The binder covers a patch of a RidA family protein from Clonostachys where a helix, carrying both basic and small hydrophobic side chains, lies beside two loops. One loop presents a phenylalanine, and the other offers exposed backbone around its glycine and proline.

Target: MPAFTRIHSDKLANFSFSHGAVIHPNAQTIVLAGKVGSIDLKGTMAATFEEQVAATFKNIEIALAEVGATPKDIVHMRYYVTDVQLESRDMVAFRKIRTDFLGRFPGAAPAGTVISVLAADPEILFEVDVIAAIPAQSKL

Starting antibody Fv: VH: QVQLQESGPGLVKPSQTLSLTCSFSGFSLDEGNHGVGWIRQPSGKGLEWLAYINWNDRTFYNPSLKSRLTISKDTSKNQVSLKITSVTAADTAVYFCARILDFIFEYWGQGTLVTVSS VL: DIQMTQSTSSLSASVGDRVTITCRASQRIQSAVAWYQQKPGKAVKLLIYLALYLQSGVPSRFSGSGSGTDYTLTISSLQQEDFATYFCQQAFILPHTFGQGTKLEIK

In silico complex, binder last:
Amino acid sequence: MPAFTRIHSDKLANFSFSHGAVIHPNAQTIVLAGKVGSIDLKGTMAATFEEQVAATFKNIEIALAEVGATPKDIVHMRYYVTDVQLESRDMVAFRKIRTDFLGRFPGAAPAGTVISVLAADPEILFEVDVIAAIPAQSKL
Amino acid sequence: QVQLQESGPGLVKPSQTLSLTCSFSGFSLDEGNHGVGWIRQPSGKGLEWLAYINWNDRTFYNPSLKSRLTISKDTSKNQVSLKITSVTAADTAVYFCARILDFIFEYWGQGTLVTVSS
Amino acid sequence: DIQMTQSTSSLSASVGDRVTITCRASQRIQSAVAWYQQKPGKAVKLLIYLALYLQSGVPSRFSGSGSGTDYTLTISSLQQEDFATYFCQQAFILPHTFGQGTKLEIK
């Protein structure tokens, strides 16, 4: 009894990621606050873009674990990248770190959106919104 | 350690079905985000992707050959199989299997030569 | 389909030379490029992925560069064991497509 089903279509260009997902009526939907690349309980930002990307993914993993979820349960990730050009070396590093992160979790294939933005806080170089879903517990 | 090995018939007559098996170790298709696929190379020529199958049972085929190709997996044996129907001399090639992550062919087998001849 | 073009089919060089092999995609592919080495009778070897990253176990004399439609593989100091055929591949969109190959011959 899956919490969601991933979308694919022969009528769309086939990339390595899901086109989307249908969350089923009895799923528990998980919506995280934006996660950033903080490395301690004081909120210290990692020094570099790559370090913030890695720390952000670790923080997502920690937050999901609080509700018994893992990154395999992620439906959608919206990535906010600041002060970085698409096709830049930093974007290639981001894709590598993301691939390595998701590759640690069997079945992790979230849909995603990458957006280049100006952050309100100049220390924040990378932020991610997460939607996940897990099966509802049995009820009688 | 990831390893893949191809096995095939060596010689196939025209119009018959070519059957290939990829046996692999060091990973499982039902526990990861990987696929296993097939690539061929005619003598002295380039590489042509044929098909792959993912951990979630999704299959992908080269559109130019799709009507002749069937890919399947047996996760309990760590095997992926490819069938090519109605073979001709144009199907003579070295056939490779490879593990795929994010459309990148990470690890390849050594290849097996298949000759289509009367 | 995305065509991957390696304009040079054969290239001669000496041990110690710096060698550059080029690959052009028919459209922008966002650095989703892999480079492979093929030697007769051996498994094909992944060298570079995502245009820039060295696969584990590949010597540091291999490097990748490029963006948009134009990508390169560089061997900084050619060794005897680098005699091989080199292929690029786009990892952006299906169907998977490869360059025609560049055969590197030692003078």

All structures and binding changes here are computed predictions, not measurements. Numbering is sequential along each chain. Binder residues carry VH or VL, and residues without a chain label belong to the target. Each design is built on the best one so far, called the reference, and compared with it.

## Design 1: VH R58P

The likely effect of VH R58P is that predicted binding gets stronger. In CDR-H2, both arginine and proline rest against H8, while elsewhere VH N33 loses a hydrogen bond to the L102 backbone. These contacts do not explain the gain, though proline may help by restricting the loop's shape. This design becomes the reference.

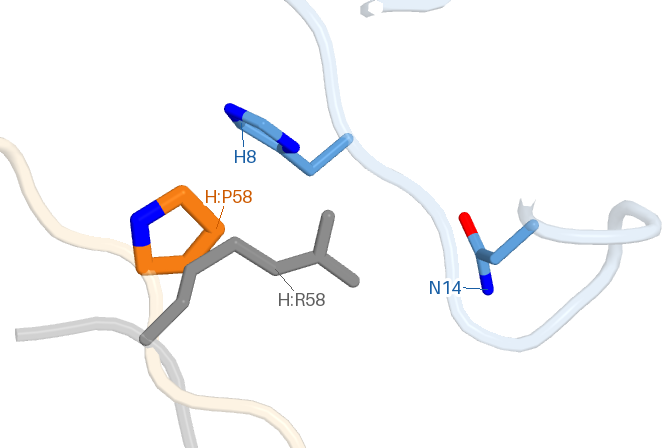
VH R58P beside target H8 and N14, with the old side chain gray, the new one orange and target residues blue. The close-ups each come from a single predicted structure, whose polar contacts are dashed; a bond that most other predictions lack is treated as absent in the text.

## Design 2: VH N56E and VL F92L

The model says VH N56E with VL F92L strengthens the interface. In CDR-H2, asparagine only grazes G107, whereas the longer glutamate settles against it, and VH N33 picks up a hydrogen bond to that glycine's backbone. In CDR-L3, leucine takes over phenylalanine's contact with F15, so that packing does not require an aromatic ring. Either replacement could supply the benefit, and both carry forward.

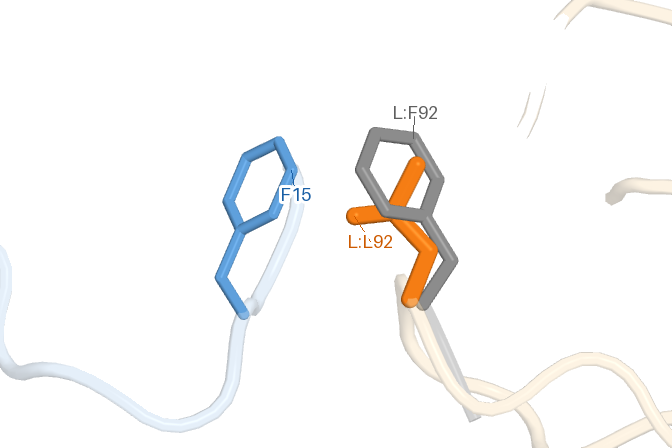
VL F92L beside target F15.

## Design 3: VH N33Y

For VH N33Y, the predicted effect is strongly unfavorable for binding. This CDR-H1 asparagine hydrogen-bonds to the backbone of G107 and A108, and its own backbone pairs with that of G103. Tyrosine lies against G103, A108 and A109 but makes none of those bonds. A compact amide suits exposed peptide groups, and a bulky ring apparently cannot stand in for it. The reference stays.

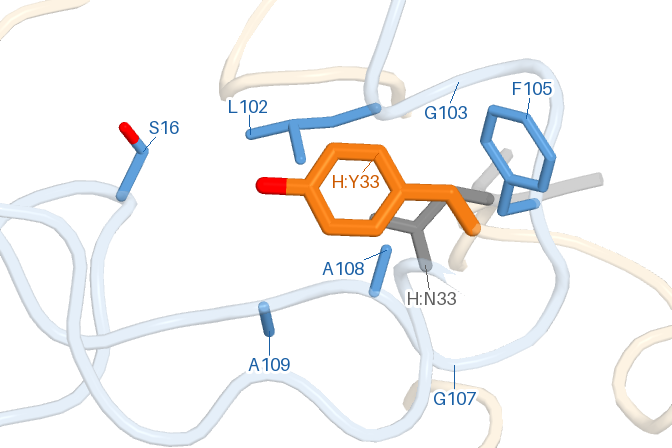
VH N33Y among target residues including G103, G107, A108 and A109.

## Design 4: VH D57F and VL L50E

With VH D57F and VL L50E, binding is expected to get much weaker. In the reference, the CDR-H2 aspartate has no stable target contact, while the CDR-L2 leucine lies along R95 and K96. The variant cannot be placed reliably, so its contacts are unknown. Glutamate might seem a natural partner for basic residues, but arginine and lysine also have hydrocarbon stems that suit leucine. Losing that packing is one possible cause, and a disturbed CDR-H2 is another. Neither replacement is kept.

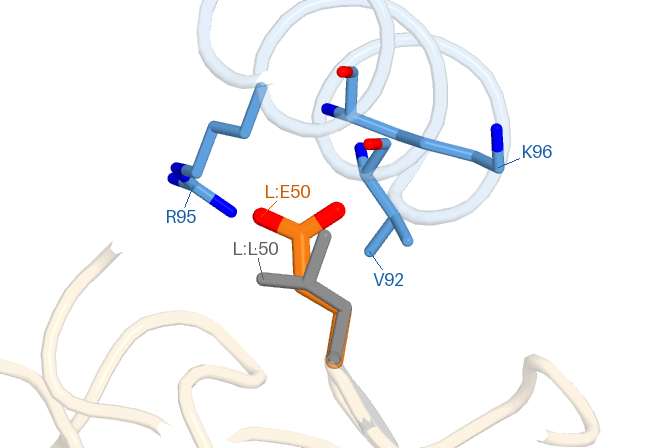
VL L50E overlaid on the reference pose, near target V92, R95 and K96.

## Design 5: VL L52I

According to the model, VL L52I leaves the interface about as strong as before. The CDR-L2 leucine touches V92, and isoleucine keeps that contact while also reaching R89. The two similar hydrophobic side chains seem interchangeable here, and the added contact brings no clear advantage. The reference keeps leucine.

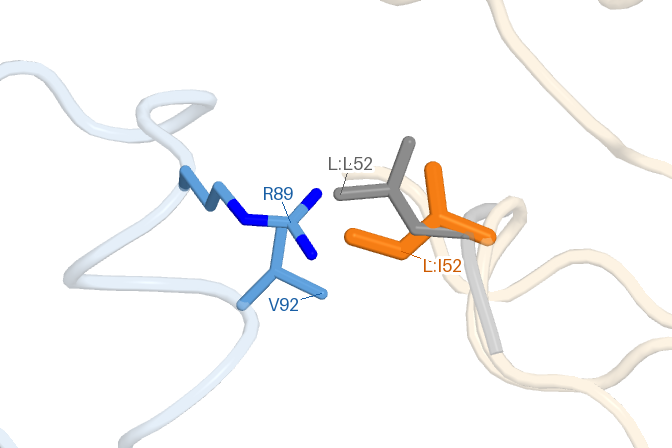
VL L52I beside target R89 and V92.

## Design 6: VL Y53R and VL L92T

The computed effect of VL Y53R with VL L92T is highly unfavorable for binding. Beforehand, the CDR-L2 tyrosine covers V92 and K96, and the CDR-L3 leucine meets F15. No dependable bound arrangement emerges for the variant. Arginine would bring positive charge near K96, and threonine would offer F15 less hydrophobic surface, so either could be responsible. Both are dropped.

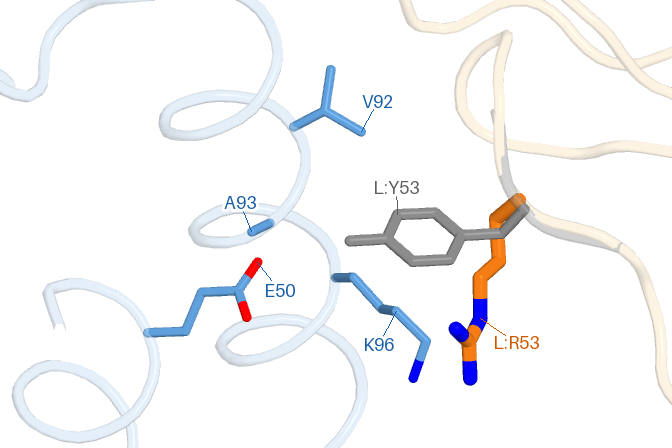
VL Y53R overlaid on the reference pose, near target E50, V92, A93 and K96.

## Design 7: VH L101N and VL H96L

Predicted binding gets stronger with VH L101N and VL H96L. The CDR-H3 leucine rests on T99, which asparagine only brushes, and neither histidine nor leucine at the CDR-L3 position holds a target contact.

The gains appear at neighboring residues. VH D102 forms a salt bridge with R95, and the backbone of VL A91 hydrogen-bonds to that arginine as the backbone of VL Q30 lets go of it. The replacements may therefore act indirectly, by adjusting how the loops meet R95, though their separate shares are unknown. Both enter the reference.

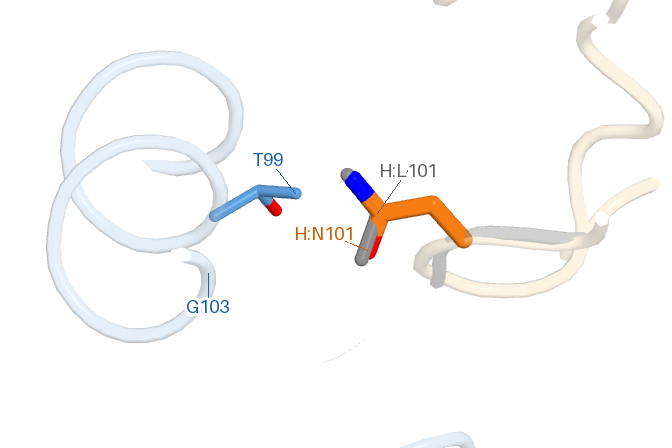
VH L101N beside target T99 and G103.

## Design 8: VH D102E and VL A91D

The model says VH D102E with VL A91D weakens the interface. The CDR-H3 aspartate hydrogen-bonds to S16 and T99 and holds R95 through both a salt bridge and a backbone hydrogen bond. Glutamate retains only the T99 contacts. In CDR-L3, the new aspartate loses alanine's backbone bond to R95, which returns to VL Q30. Although the pair adds negative charge, it engages the arginine less well, suggesting that geometry matters more than net charge. The reference is unchanged.

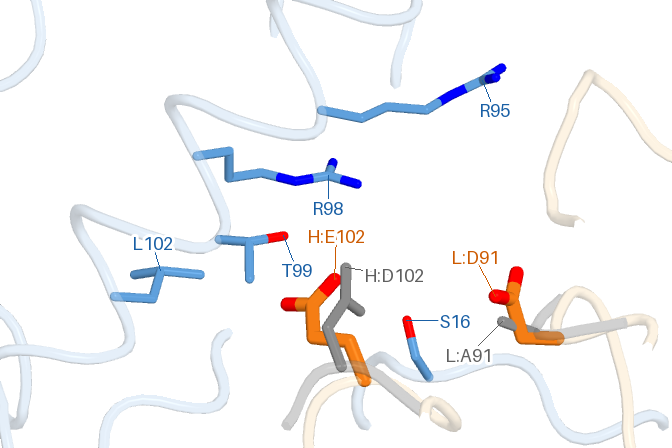
VH D102E and VL A91D with target S16, R95, R98, T99 and L102.

## Design 9: VH W55S and VL L94V

The expected result of VH W55S with VL L94V is weaker binding. In CDR-H2, tryptophan's broad ring lies against P106, whereas serine only skims P106 and G107. In CDR-L3, valine preserves leucine's packing and backbone pairing with N14. VH F60 gains contact with N14, but R95 loses its salt bridge to VH D102 and trades VL A91 for VL Q30. The missing ring and the rearrangement at R95 are plausible causes, though neither replacement is tested alone. Neither carries forward.

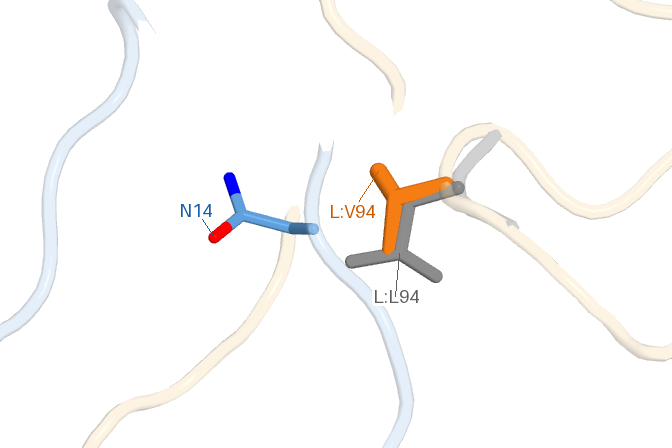
VL L94V beside target N14.

## Design 10: VH F103A and VL L50M

For VH F103A with VL L50M, the predicted effect on binding is severely unfavorable. The CDR-H3 phenylalanine sits against F15 and S16, and the CDR-L2 leucine against R95 and K96. The variant's placement is too uncertain to read contacts from. Alanine probably leaves a gap beside F15, and flexible methionine may fit the helix less well, but the two effects cannot be separated. The reference stands.

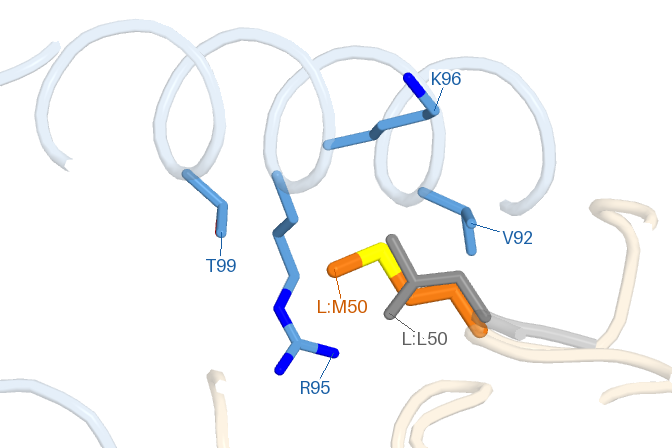
VL L50M near target V92, R95, K96 and T99.

## Design 11: VH V36I and VL L52I

In the model, VH V36I with VL L52I leaves the strength of the interface essentially intact. The CDR-H1 position has no lasting target contact with either side chain, and in CDR-L2 isoleucine touches V92 as leucine does. This agrees with the neutral prediction for VL L52I alone. Neither replacement is adopted.

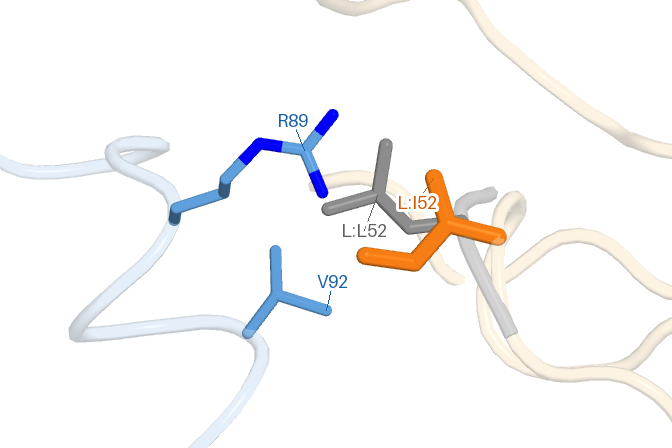
VL L52I with target R89 and V92.

## Design 12: VH F60Y

With VH F60Y, binding is predicted to get neither stronger nor weaker. Both rings make only glancing contact with H8 from CDR-H2, so the added hydroxyl appears to have little to do. A hydrogen bond arises elsewhere, between VL Y71 and E87, without evident benefit. The reference keeps phenylalanine.

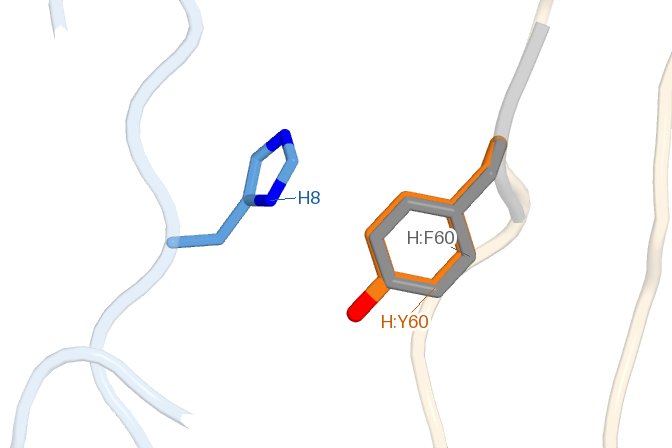
VH F60Y beside target H8.

## Design 13: VH G32I and VH D102T

The modelled effect of VH G32I with VH D102T is unfavorable for binding. In CDR-H1, glycine lightly touches G103 and P106, and isoleucine adds only a brush with F105. In CDR-H3, threonine stays against T99 but lacks aspartate's bonds to S16, R95 and T99. The VL A91 bond to R95 also disappears.

Along the target backbone, VH N33 gains a bond to F105 and gives up its bond to A108, which VH E56 takes over. The lost aspartate network is a plausible explanation, as in design 8, although both designs include another replacement. The pair is set aside.

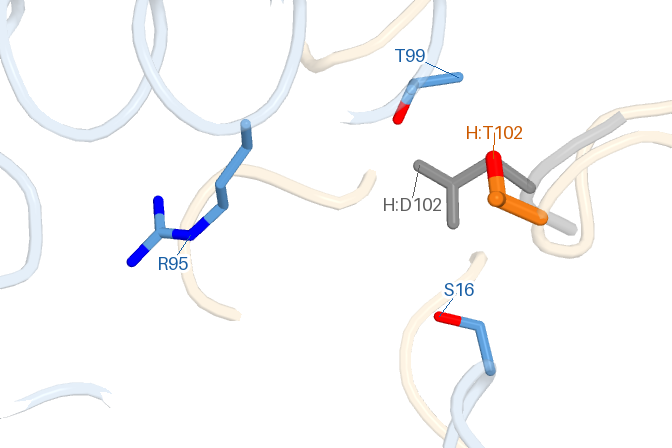
VH D102T near target S16, R95 and T99.

## Design 14: VH E31F and VH N33R

The model says VH E31F with VH N33R, both in CDR-H1, greatly weakens the interface. Phenylalanine meets P106 more fully than glutamate does. Arginine reaches L102 and keeps a bond to the A108 backbone, but loses asparagine's bonds to G103 and G107.

Other contacts shift too: VH W55 moves from P106 to G107, VH E56 packs against R6 instead of G107, VH F103 reaches N14, and VH D102 loses its salt bridge. Design 3 makes the loss of asparagine the leading suspect, without clearing phenylalanine. Neither is retained.

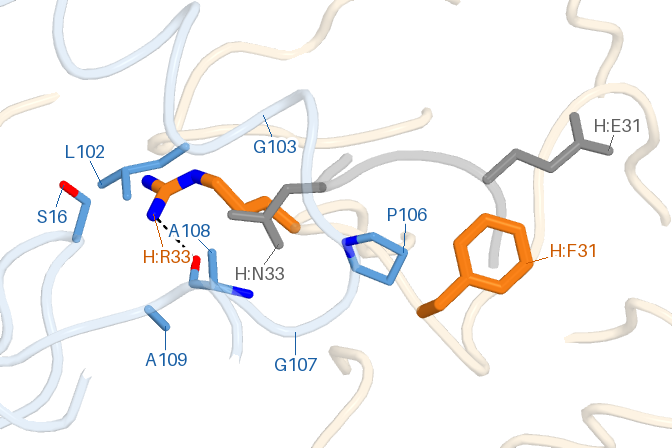
VH E31F and VH N33R among target residues including L102, G103, P106, G107 and A108.

## Design 15: VH D57S and VL I93N

The likely effect of VH D57S with VL I93N is that computed binding gets weaker. In CDR-H2, serine gives up aspartate's faint contact with H8. In CDR-L3, isoleucine spans A13 and F15, while asparagine touches only F15. A polar amide probably suits this hydrophobic spot less well, though the VH replacement may contribute. The reference remains.

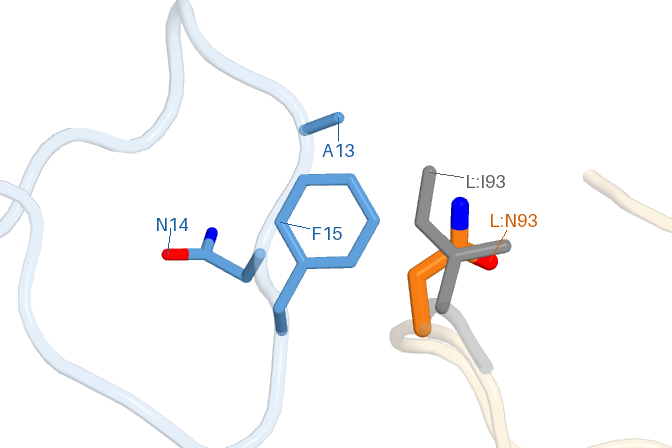
VL I93N beside target A13, N14 and F15.

## What the target asks of a binder

Design 7 is the best overall, with a confidently modelled interface and far better predicted binding than the start. It carries VH N56E, VH R58P, VH L101N, VL F92L and VL H96L.

Final Fv: VH: QVQLQESGPGLVKPSQTLSLTCSFSGFSLDEGNHGVGWIRQPSGKGLEWLAYINWEDPTFYNPSLKSRLTISKDTSKNQVSLKITSVTAADTAVYFCARINDFIFEYWGQGTLVTVSS VL: DIQMTQSTSSLSASVGDRVTITCRASQRIQSAVAWYQQKPGKAVKLLIYLALYLQSGVPSRFSGSGSGTDYTLTISSLQQEDFATYFCQQALILPLTFGQGTKLEIK

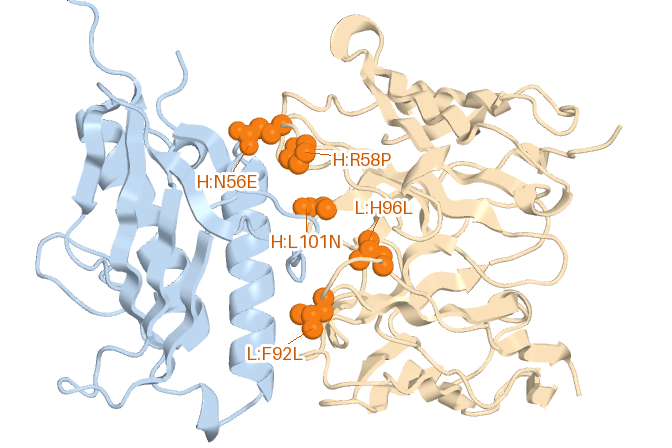
The final complex, with the target pale blue, the binder pale orange and side chains that differ from the start as orange spheres.

The predictions favor short polar side chains at two anchor points: asparagine at VH 33 for the backbone of G103, G107 and A108, and aspartate at VH 102 for S16, R95 and T99. The backbone of VL A91 helps hold R95. Toward the target's N terminus, VH E56 forms a salt bridge with R6, framework VH K66 forms one with D10, and VH P58 rests against H8.

Around these, the favored side chains are hydrophobic or aromatic. VH F103, VL L92 and VL I93 gather around F15, next to the backbone pairing of VL L94 with N14. VH W55 covers P106, while VL Y49, VL L50, VL L52 and VL Y53 line the helix at V92, R95 and K96. VH N101 and VL L96 are favored as a pair despite little direct contact, and conservative swaps at VL 52, VH 36 and VH 60 make little predicted difference.

The clearest thing to avoid is a bulky residue at VH 33. With less certainty, because the evidence comes from paired replacements, the predictions also disfavor lengthening or neutralizing VH D102, shrinking VH W55 or VH F103, making the F15 contacts polar, and putting charge at VL 50, VL 53 or VL 91.